Client: The target is the antibiotic biosynthesis monooxygenase from Pontixanthobacter.
Target sequence: MITVIGKIKLPVDQVEKAREALVKAVAATRAEEGCIEYNFAEDVTEPGVLRISEVWDSKERLAPHFKSAHMVEFMTVAATLDVTERKVTMYEVSGSTPL
Starting minibinder: GGWLGLFVDKFLEVFVGDYARKNKKLRRLKREVKRKGKATLEFFKLMNEFFDRVDEKKDTFKSKEEYEEFYIEVAIEFLEKVLKQ

Structure prediction before any mutation:
Amino acid sequence: MITVIGKIKLPVDQVEKAREALVKAVAATRAEEGCIEYNFAEDVTEPGVLRISEVWDSKERLAPHFKSAHMVEFMTVAATLDVTERKVTMYEVSGSTPL
Amino acid sequence: GGWLGLFVDKFLEVFVGDYARKNKKLRRLKREVKRKGKATLEFFKLMNEFFDRVDEKKDTFKSKEEYEEFYIEVAIEFLEKVLKQ
């Protein structure tokens, strides 16, 4: 099981275009086999910042995810966006406990 | 970098990161791609080739060490191709 935590920052005036494209990409990604969580959240204290959280049952699931039609489609929109900061980290986790 | 750089960063972290700790050349190439990386259609074609080469051979190795050596070699070749773009 893996968790991916990330951050991107883009000009505030581009957030709506990103949001529109992400709604479709997120819905399709959440339907993928082995996807436990897949979220983009706007940071309430940092305009233009999107926080990324993902949970997959294994890192091997990311190969079909990267190859998917919905990710290829999203990438055509993403290429038009001006990202000024980006960071992503993968954590390998041994388990989880719901609270 | 643009947004496609985040996708390249995620790929490198997930599929190269652990092995880059074990090999100086792979670590250097990962750093170079992260800095110079071009997120283009060619990158994604090369990424698909990388996955296909690994999947084709993954069940043919008798030891974890032999698999890791093969994986590192294929990853080096992939990253060298990406940097030639």

Consultant: Every structure and binding outcome here is a computational prediction, not a measurement.

Client: Might the variant with F to M at position 7 be expected to bind the target more poorly?

Consultant: No; predicted binding is similar, so the parent sequence stays. In the binder's first helix, F7 lies against target F66 and M75. Methionine keeps only M75, and binder F51 also loses touch with F66. A flexible hydrophobic side chain seems to be enough here.

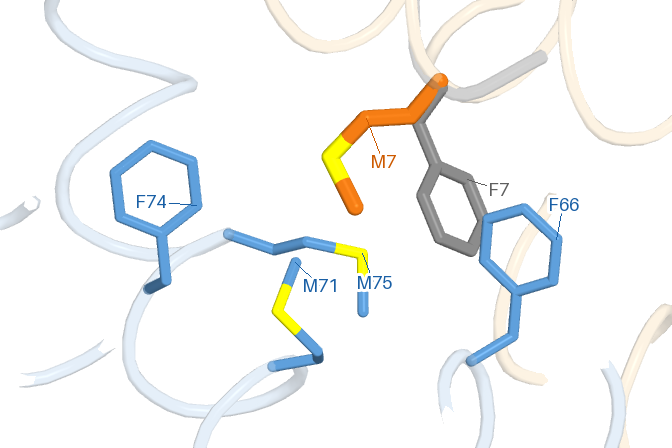
F to M at binder position 7, with the old side chain gray, the new one orange, and target F66, M71, F74 and M75 blue. These views use one predicted model apiece and draw its polar contacts as dashes; the description keeps to bonds found in a majority of the models.

Client: Does D to L at position 9, with F to R at position 15, disrupt association?

Consultant: Yes, predicted association is weaker, and both swaps are dropped. Binder D9 forms a salt bridge with target R86, while F15 covers target K59, L62, A63 and F66. The variant cannot be placed reliably, so its contacts are unknown. Losing the charge pair or putting arginine near a lysine and hydrophobic residues could each hurt.

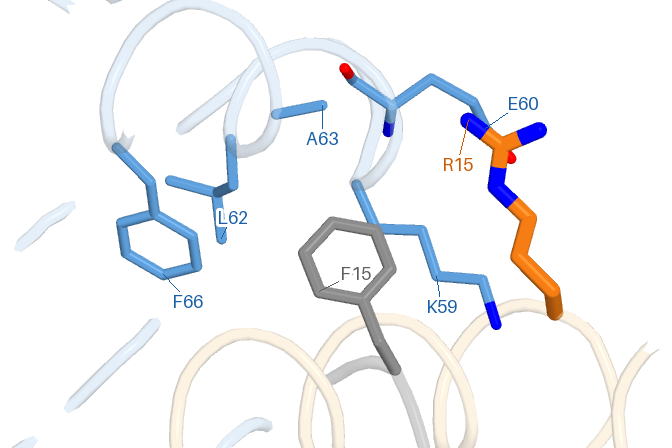
F to R at position 15, with the variant laid onto the earlier design's pose, beside target K59, L62, A63 and F66.

Client: Would the variant with V to G at position 14 bind less well than the parent sequence?

Consultant: No, it is predicted to bind about as well, and is not kept. V14 touches target K59, L62 and M90, whereas glycine only grazes K59. Other contacts shift, with binder F11 leaving target F66 and binder L41 reaching target M75, so gains may offset losses.

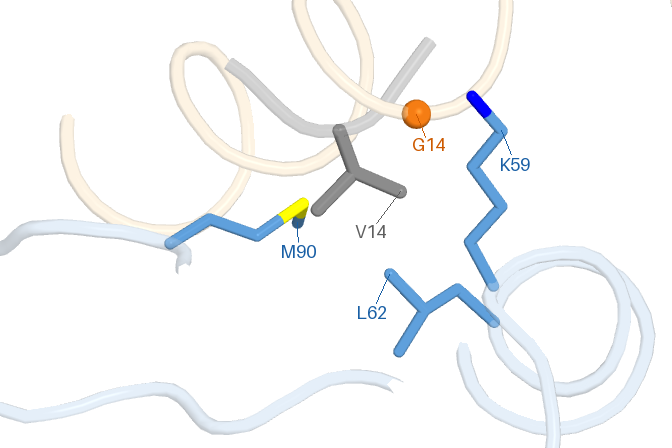
V to G at position 14, with target K59, L62 and M90.

Client: Might L to I at position 4 weaken binding?

Consultant: No; similar binding is expected, and L4 stays. Leucine spans target M75 and A79, while isoleucine meets only A79. Reaching M75 from this position appears dispensable.

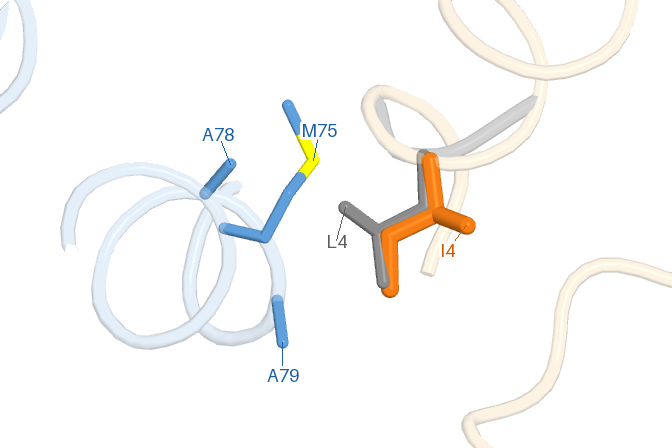
L to I at position 4, with target M75, A78 and A79.

Client: Does L to M at position 6, together with F to V at position 7, disrupt association?

Consultant: No, modelled association is about the same, and neither swap is kept. Methionine preserves leucine's contacts with target I8, I52, R86 and V88, as suits a similarly sized hydrophobic residue. Valine keeps target F66 but loses M75, which binder L41 now touches.

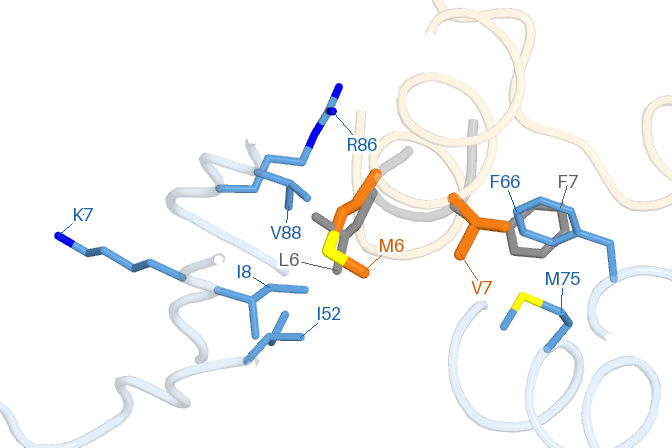
L to M at position 6 and F to V at position 7, with target I8, I52, F66, M75, R86 and V88.

Client: Would the variant with F to L at position 11 bind less well?

Consultant: Yes, it is predicted to bind far less well, so F11 stays. Its ring rests on target F66, and with leucine no dependable binding arrangement emerges. That contact alone does not explain the drop, since the glycine variant at position 14 loses it harmlessly. The ring may instead support the binder's own fold.

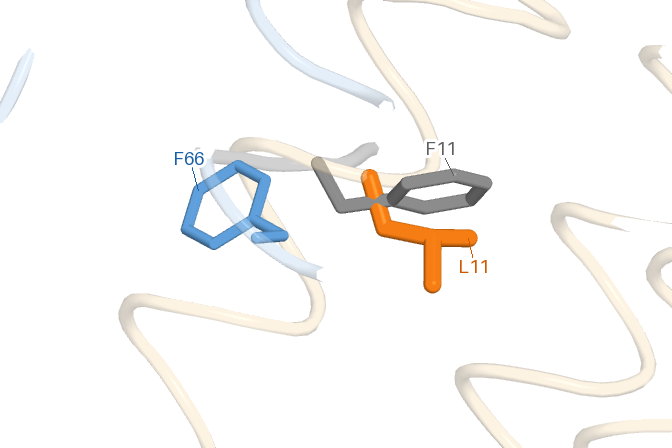
F to L at position 11, with target F66.

Client: Might G to A at position 17 make binding poorer?

Consultant: No; better binding is expected, and this becomes the parent sequence. Neither residue makes a lasting contact with the target. Elsewhere, binder L41 gains target M75 and binder F11 loses target F66. Alanine favors a helix more than glycine does, so it may steady the first helix, but the contacts give no clear reason.

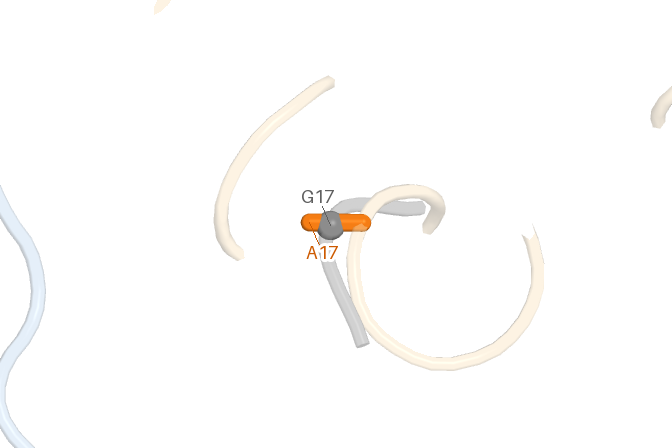
G to A at position 17, with no target residue close enough to be drawn.

Client: Does L to A at position 6 disrupt association?

Consultant: Yes, predicted association suffers, and the swap is dropped. In this parent sequence, L6 touches target R86 and V88. Alanine reaches only R86, and binder G5 loses its backbone hydrogen bond to that residue. Since methionine is tolerated in an earlier pair, the position probably needs bulk to reach the target's strands.

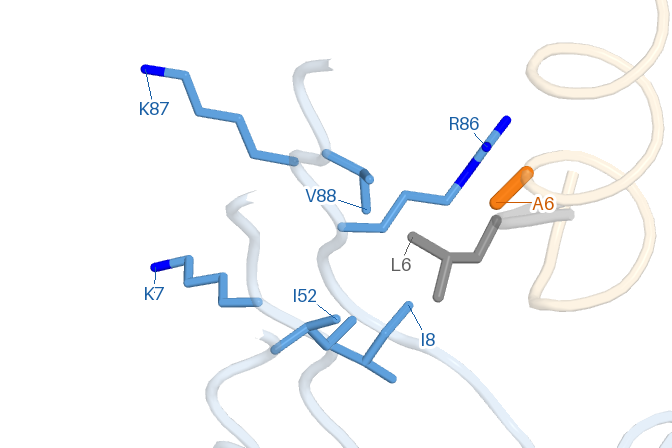
L to A at position 6, with target I8, I52, R86 and V88.

Client: Would the variant with L to Y at position 6 and K to A at position 30 bind less well?

Consultant: No, it is predicted to bind better, and both swaps enter the parent sequence. Tyrosine keeps target R86 and V88 and adds G6, I8 and I52. Binder E13 gains a hydrogen bond to the backbone of target M90, although binder D18 loses its salt bridge to target K59. Position 30, in the second helix, has no consistent target contact either way. Fuller packing by the ring is a plausible cause, but this pair cannot separate the swaps.

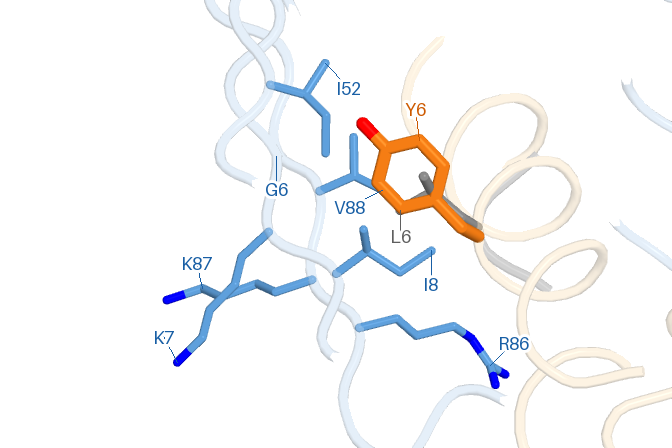
L to Y at position 6, with target G6, I8, I52, R86 and V88.

Client: Might the variant with W to Y at position 3 bind more poorly?

Consultant: Yes, poorer binding is expected, so W3 stays. Tryptophan fills a hydrophobic pocket between the target's helices and strands. Tyrosine retains target I8, F74, A78, L81 and V83 but loses L10, A18, L22 and L50. The smaller ring apparently leaves part of the pocket empty.

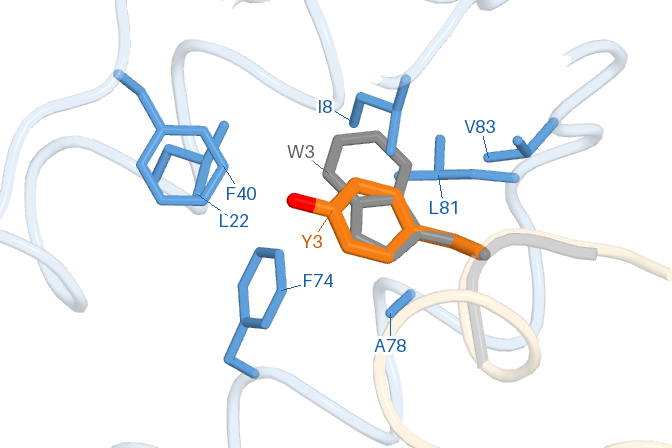
W to Y at position 3, with target I8, L22, F40, F74, A78, L81 and V83.

Client: Does V to T at position 14 disrupt association?

Consultant: Yes, computed association is weaker, and V14 stays. Threonine keeps target K59 and L62 but loses M90, and binder E13 loses its hydrogen bond to that residue's backbone. Glycine is tolerated here in an earlier parent sequence lacking that bond, so the cost may come from disturbing the newer arrangement or introducing a hydroxyl, more than from lost packing.

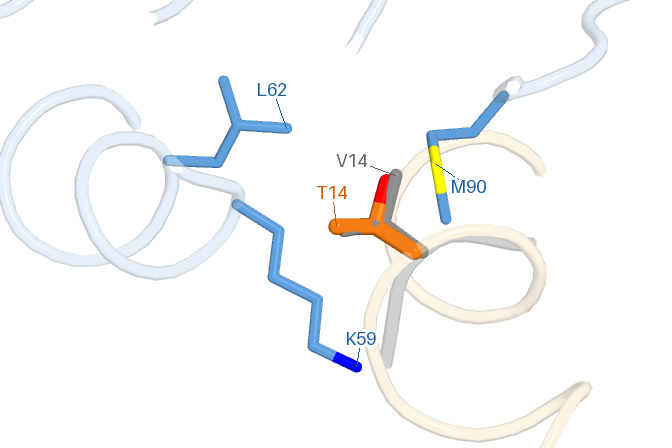
V to T at position 14, with target K59, L62 and M90.

Client: Would the variant with M to Y at position 47 bind less well?

Consultant: Yes, less well in the prediction, so M47 stays. From the third helix, it leans on target F66. Tyrosine keeps that contact and adds a hydrogen bond to the F66 backbone, but binder F7 loses its contact there. The rigid ring may crowd its neighbors.

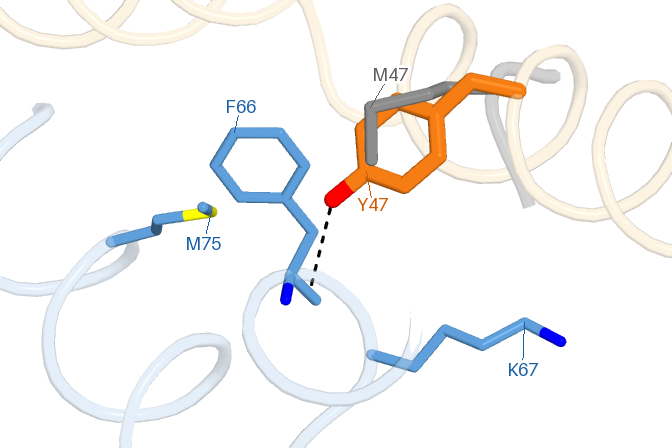
M to Y at position 47, with target F66, K67 and M75.

Client: Might F to H at position 15 weaken binding?

Consultant: Yes, weaker binding is expected, and F15 stays. In this parent sequence it touches target K59 and L62. Histidine instead meets A63 and F66, hydrogen bonding to the A63 backbone, while binder W3, Y6 and K10 each lose some packing. Along with the earlier arginine pair, this suggests that the patch prefers a nonpolar side chain.

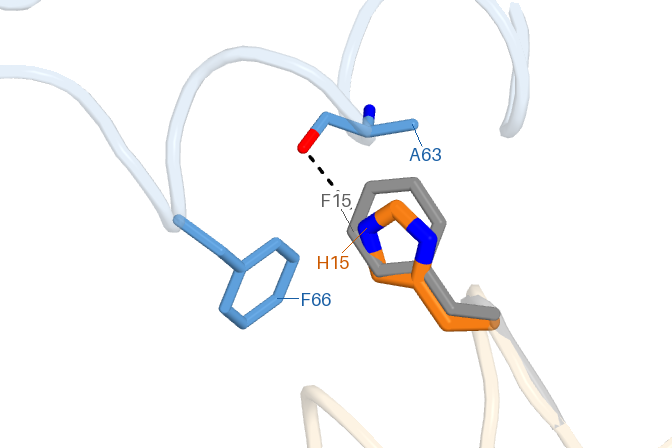
F to H at position 15, with the old binder laid onto the new pose, beside target A63 and F66.

Client: Does L to V at position 4 disrupt association?

Consultant: No, predicted association is essentially unaffected, and the parent sequence stays. Valine trades target M75 for A78 while keeping A79, and binder W3 gains a hydrogen bond to the backbone of target D82. As with isoleucine, the exact hydrophobic shape seems to matter little.

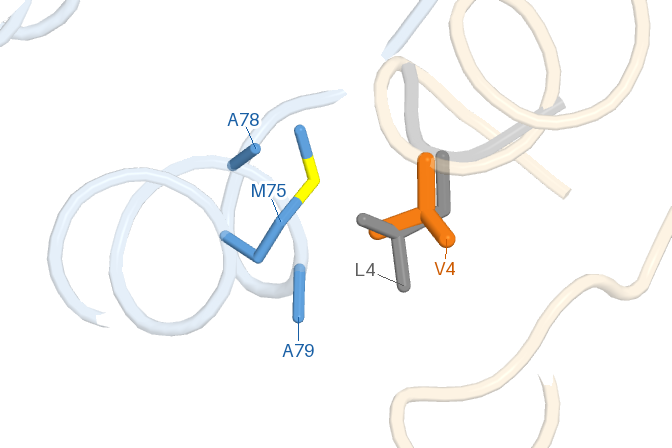
L to V at position 4, with target M75, A78 and A79.

Client: Would the variant with W to F at position 3 and Y to L at position 6 bind less well?

Consultant: Yes, it is modelled to bind less well, and neither swap is kept. Phenylalanine gains target F40 but loses A18, L22 and L50. Leucine also gains target F40, while losing G6 and R86. Both side chains shrink, and either could be responsible, though the result echoes tyrosine at position 3.

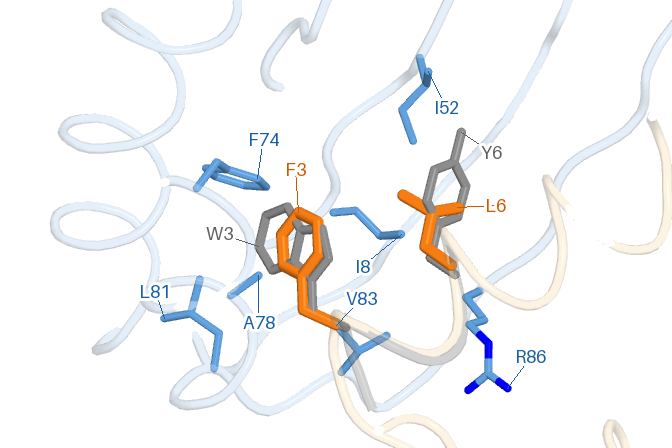
W to F at position 3 and Y to L at position 6, with target I8, I52, F74, A78, L81, V83 and R86.

Client: Might the variant with K to L at position 10 bind more poorly?

Consultant: No; it is expected to bind better, and becomes the parent sequence. Binder K10 forms a salt bridge with target E54 and touches L62, F66 and V88. Leucine gives up E54 and V88, keeps L62 and F66, and adds M90. Binder Y6 now hydrogen bonds to target E54, and binder D18 regains its salt bridge with target K59. Burying a charge is costly, so leucine may suit these hydrophobic surroundings better while tyrosine gives E54 a polar partner.

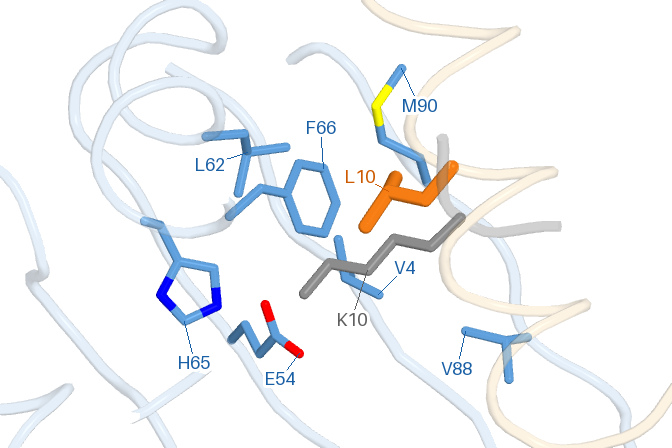
K to L at position 10, with target E54, L62, F66, V88 and M90.

Client: Does N to S at position 48 disrupt association?

Consultant: No, predicted association is much the same, and N48 stays. This third-helix residue rests against target K67, which the shorter serine only brushes. That contact seems to contribute little.

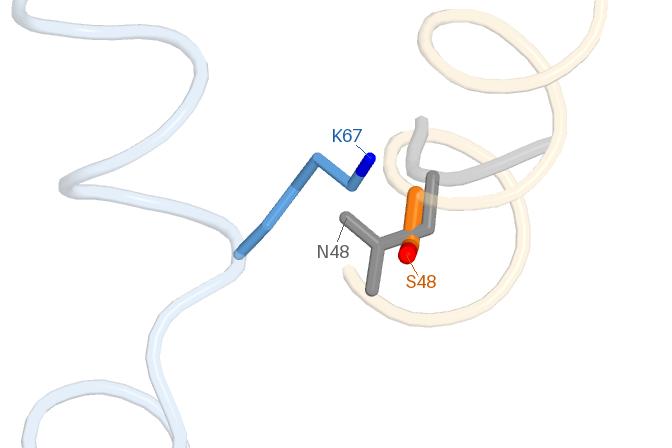
N to S at position 48, with target K67.

Client: Which design is best overall?

Consultant: It carries L to Y at position 6, K to L at position 10, G to A at position 17 and K to A at position 30. It is predicted to bind far better than the start, with a confidently modelled interface.
Its sequence is: GGWLGYFVDLFLEVFVADYARKNKKLRRLAREVKRKGKATLEFFKLMNEFFDRVDEKKDTFKSKEEYEEFYIEVAIEFLEKVLKQ

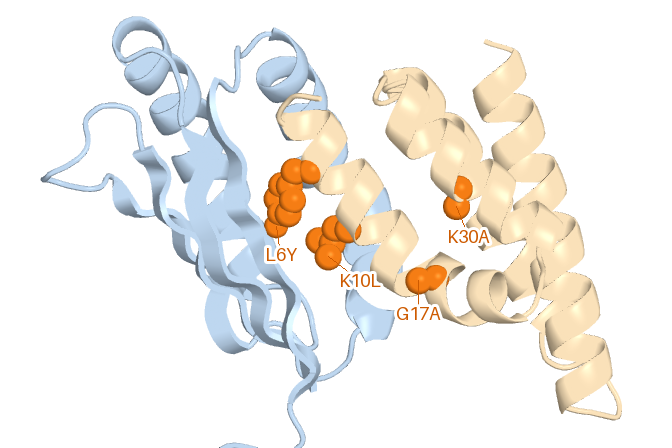
The whole final complex, with the target pale blue, the binder pale orange, and side chains that differ from the start as orange spheres.

Client: What does this target want from a binder?

Consultant: The predictions favor a first helix with a large hydrophobic face. That means tryptophan at position 3 in the pocket around target I8, L22 and F74, a bulky residue at 6, with tyrosine able to reach target E54, and leucine at 10 and phenylalanine at 15 against target L62 and F66. They also favor phenylalanine at 11 and alanine at 17, perhaps for the binder's own shape.

In the best model, binder D9 and D18 form salt bridges with target R86 and K59, respectively, and the backbone at binder G2 and G5 hydrogen bonds to R86. The third helix covers target M75, F66 and K67, with methionine preferred over tyrosine at position 47.

Binder positions 4 and 7 tolerate the other hydrophobic residues tried, and 48 tolerates serine. The predictions disfavor a smaller ring at 3, alanine at 6, leucine at 11, and polar replacements at 14 and 15. At 15 and 47, a new hydrogen bond does not appear to repay disturbed packing.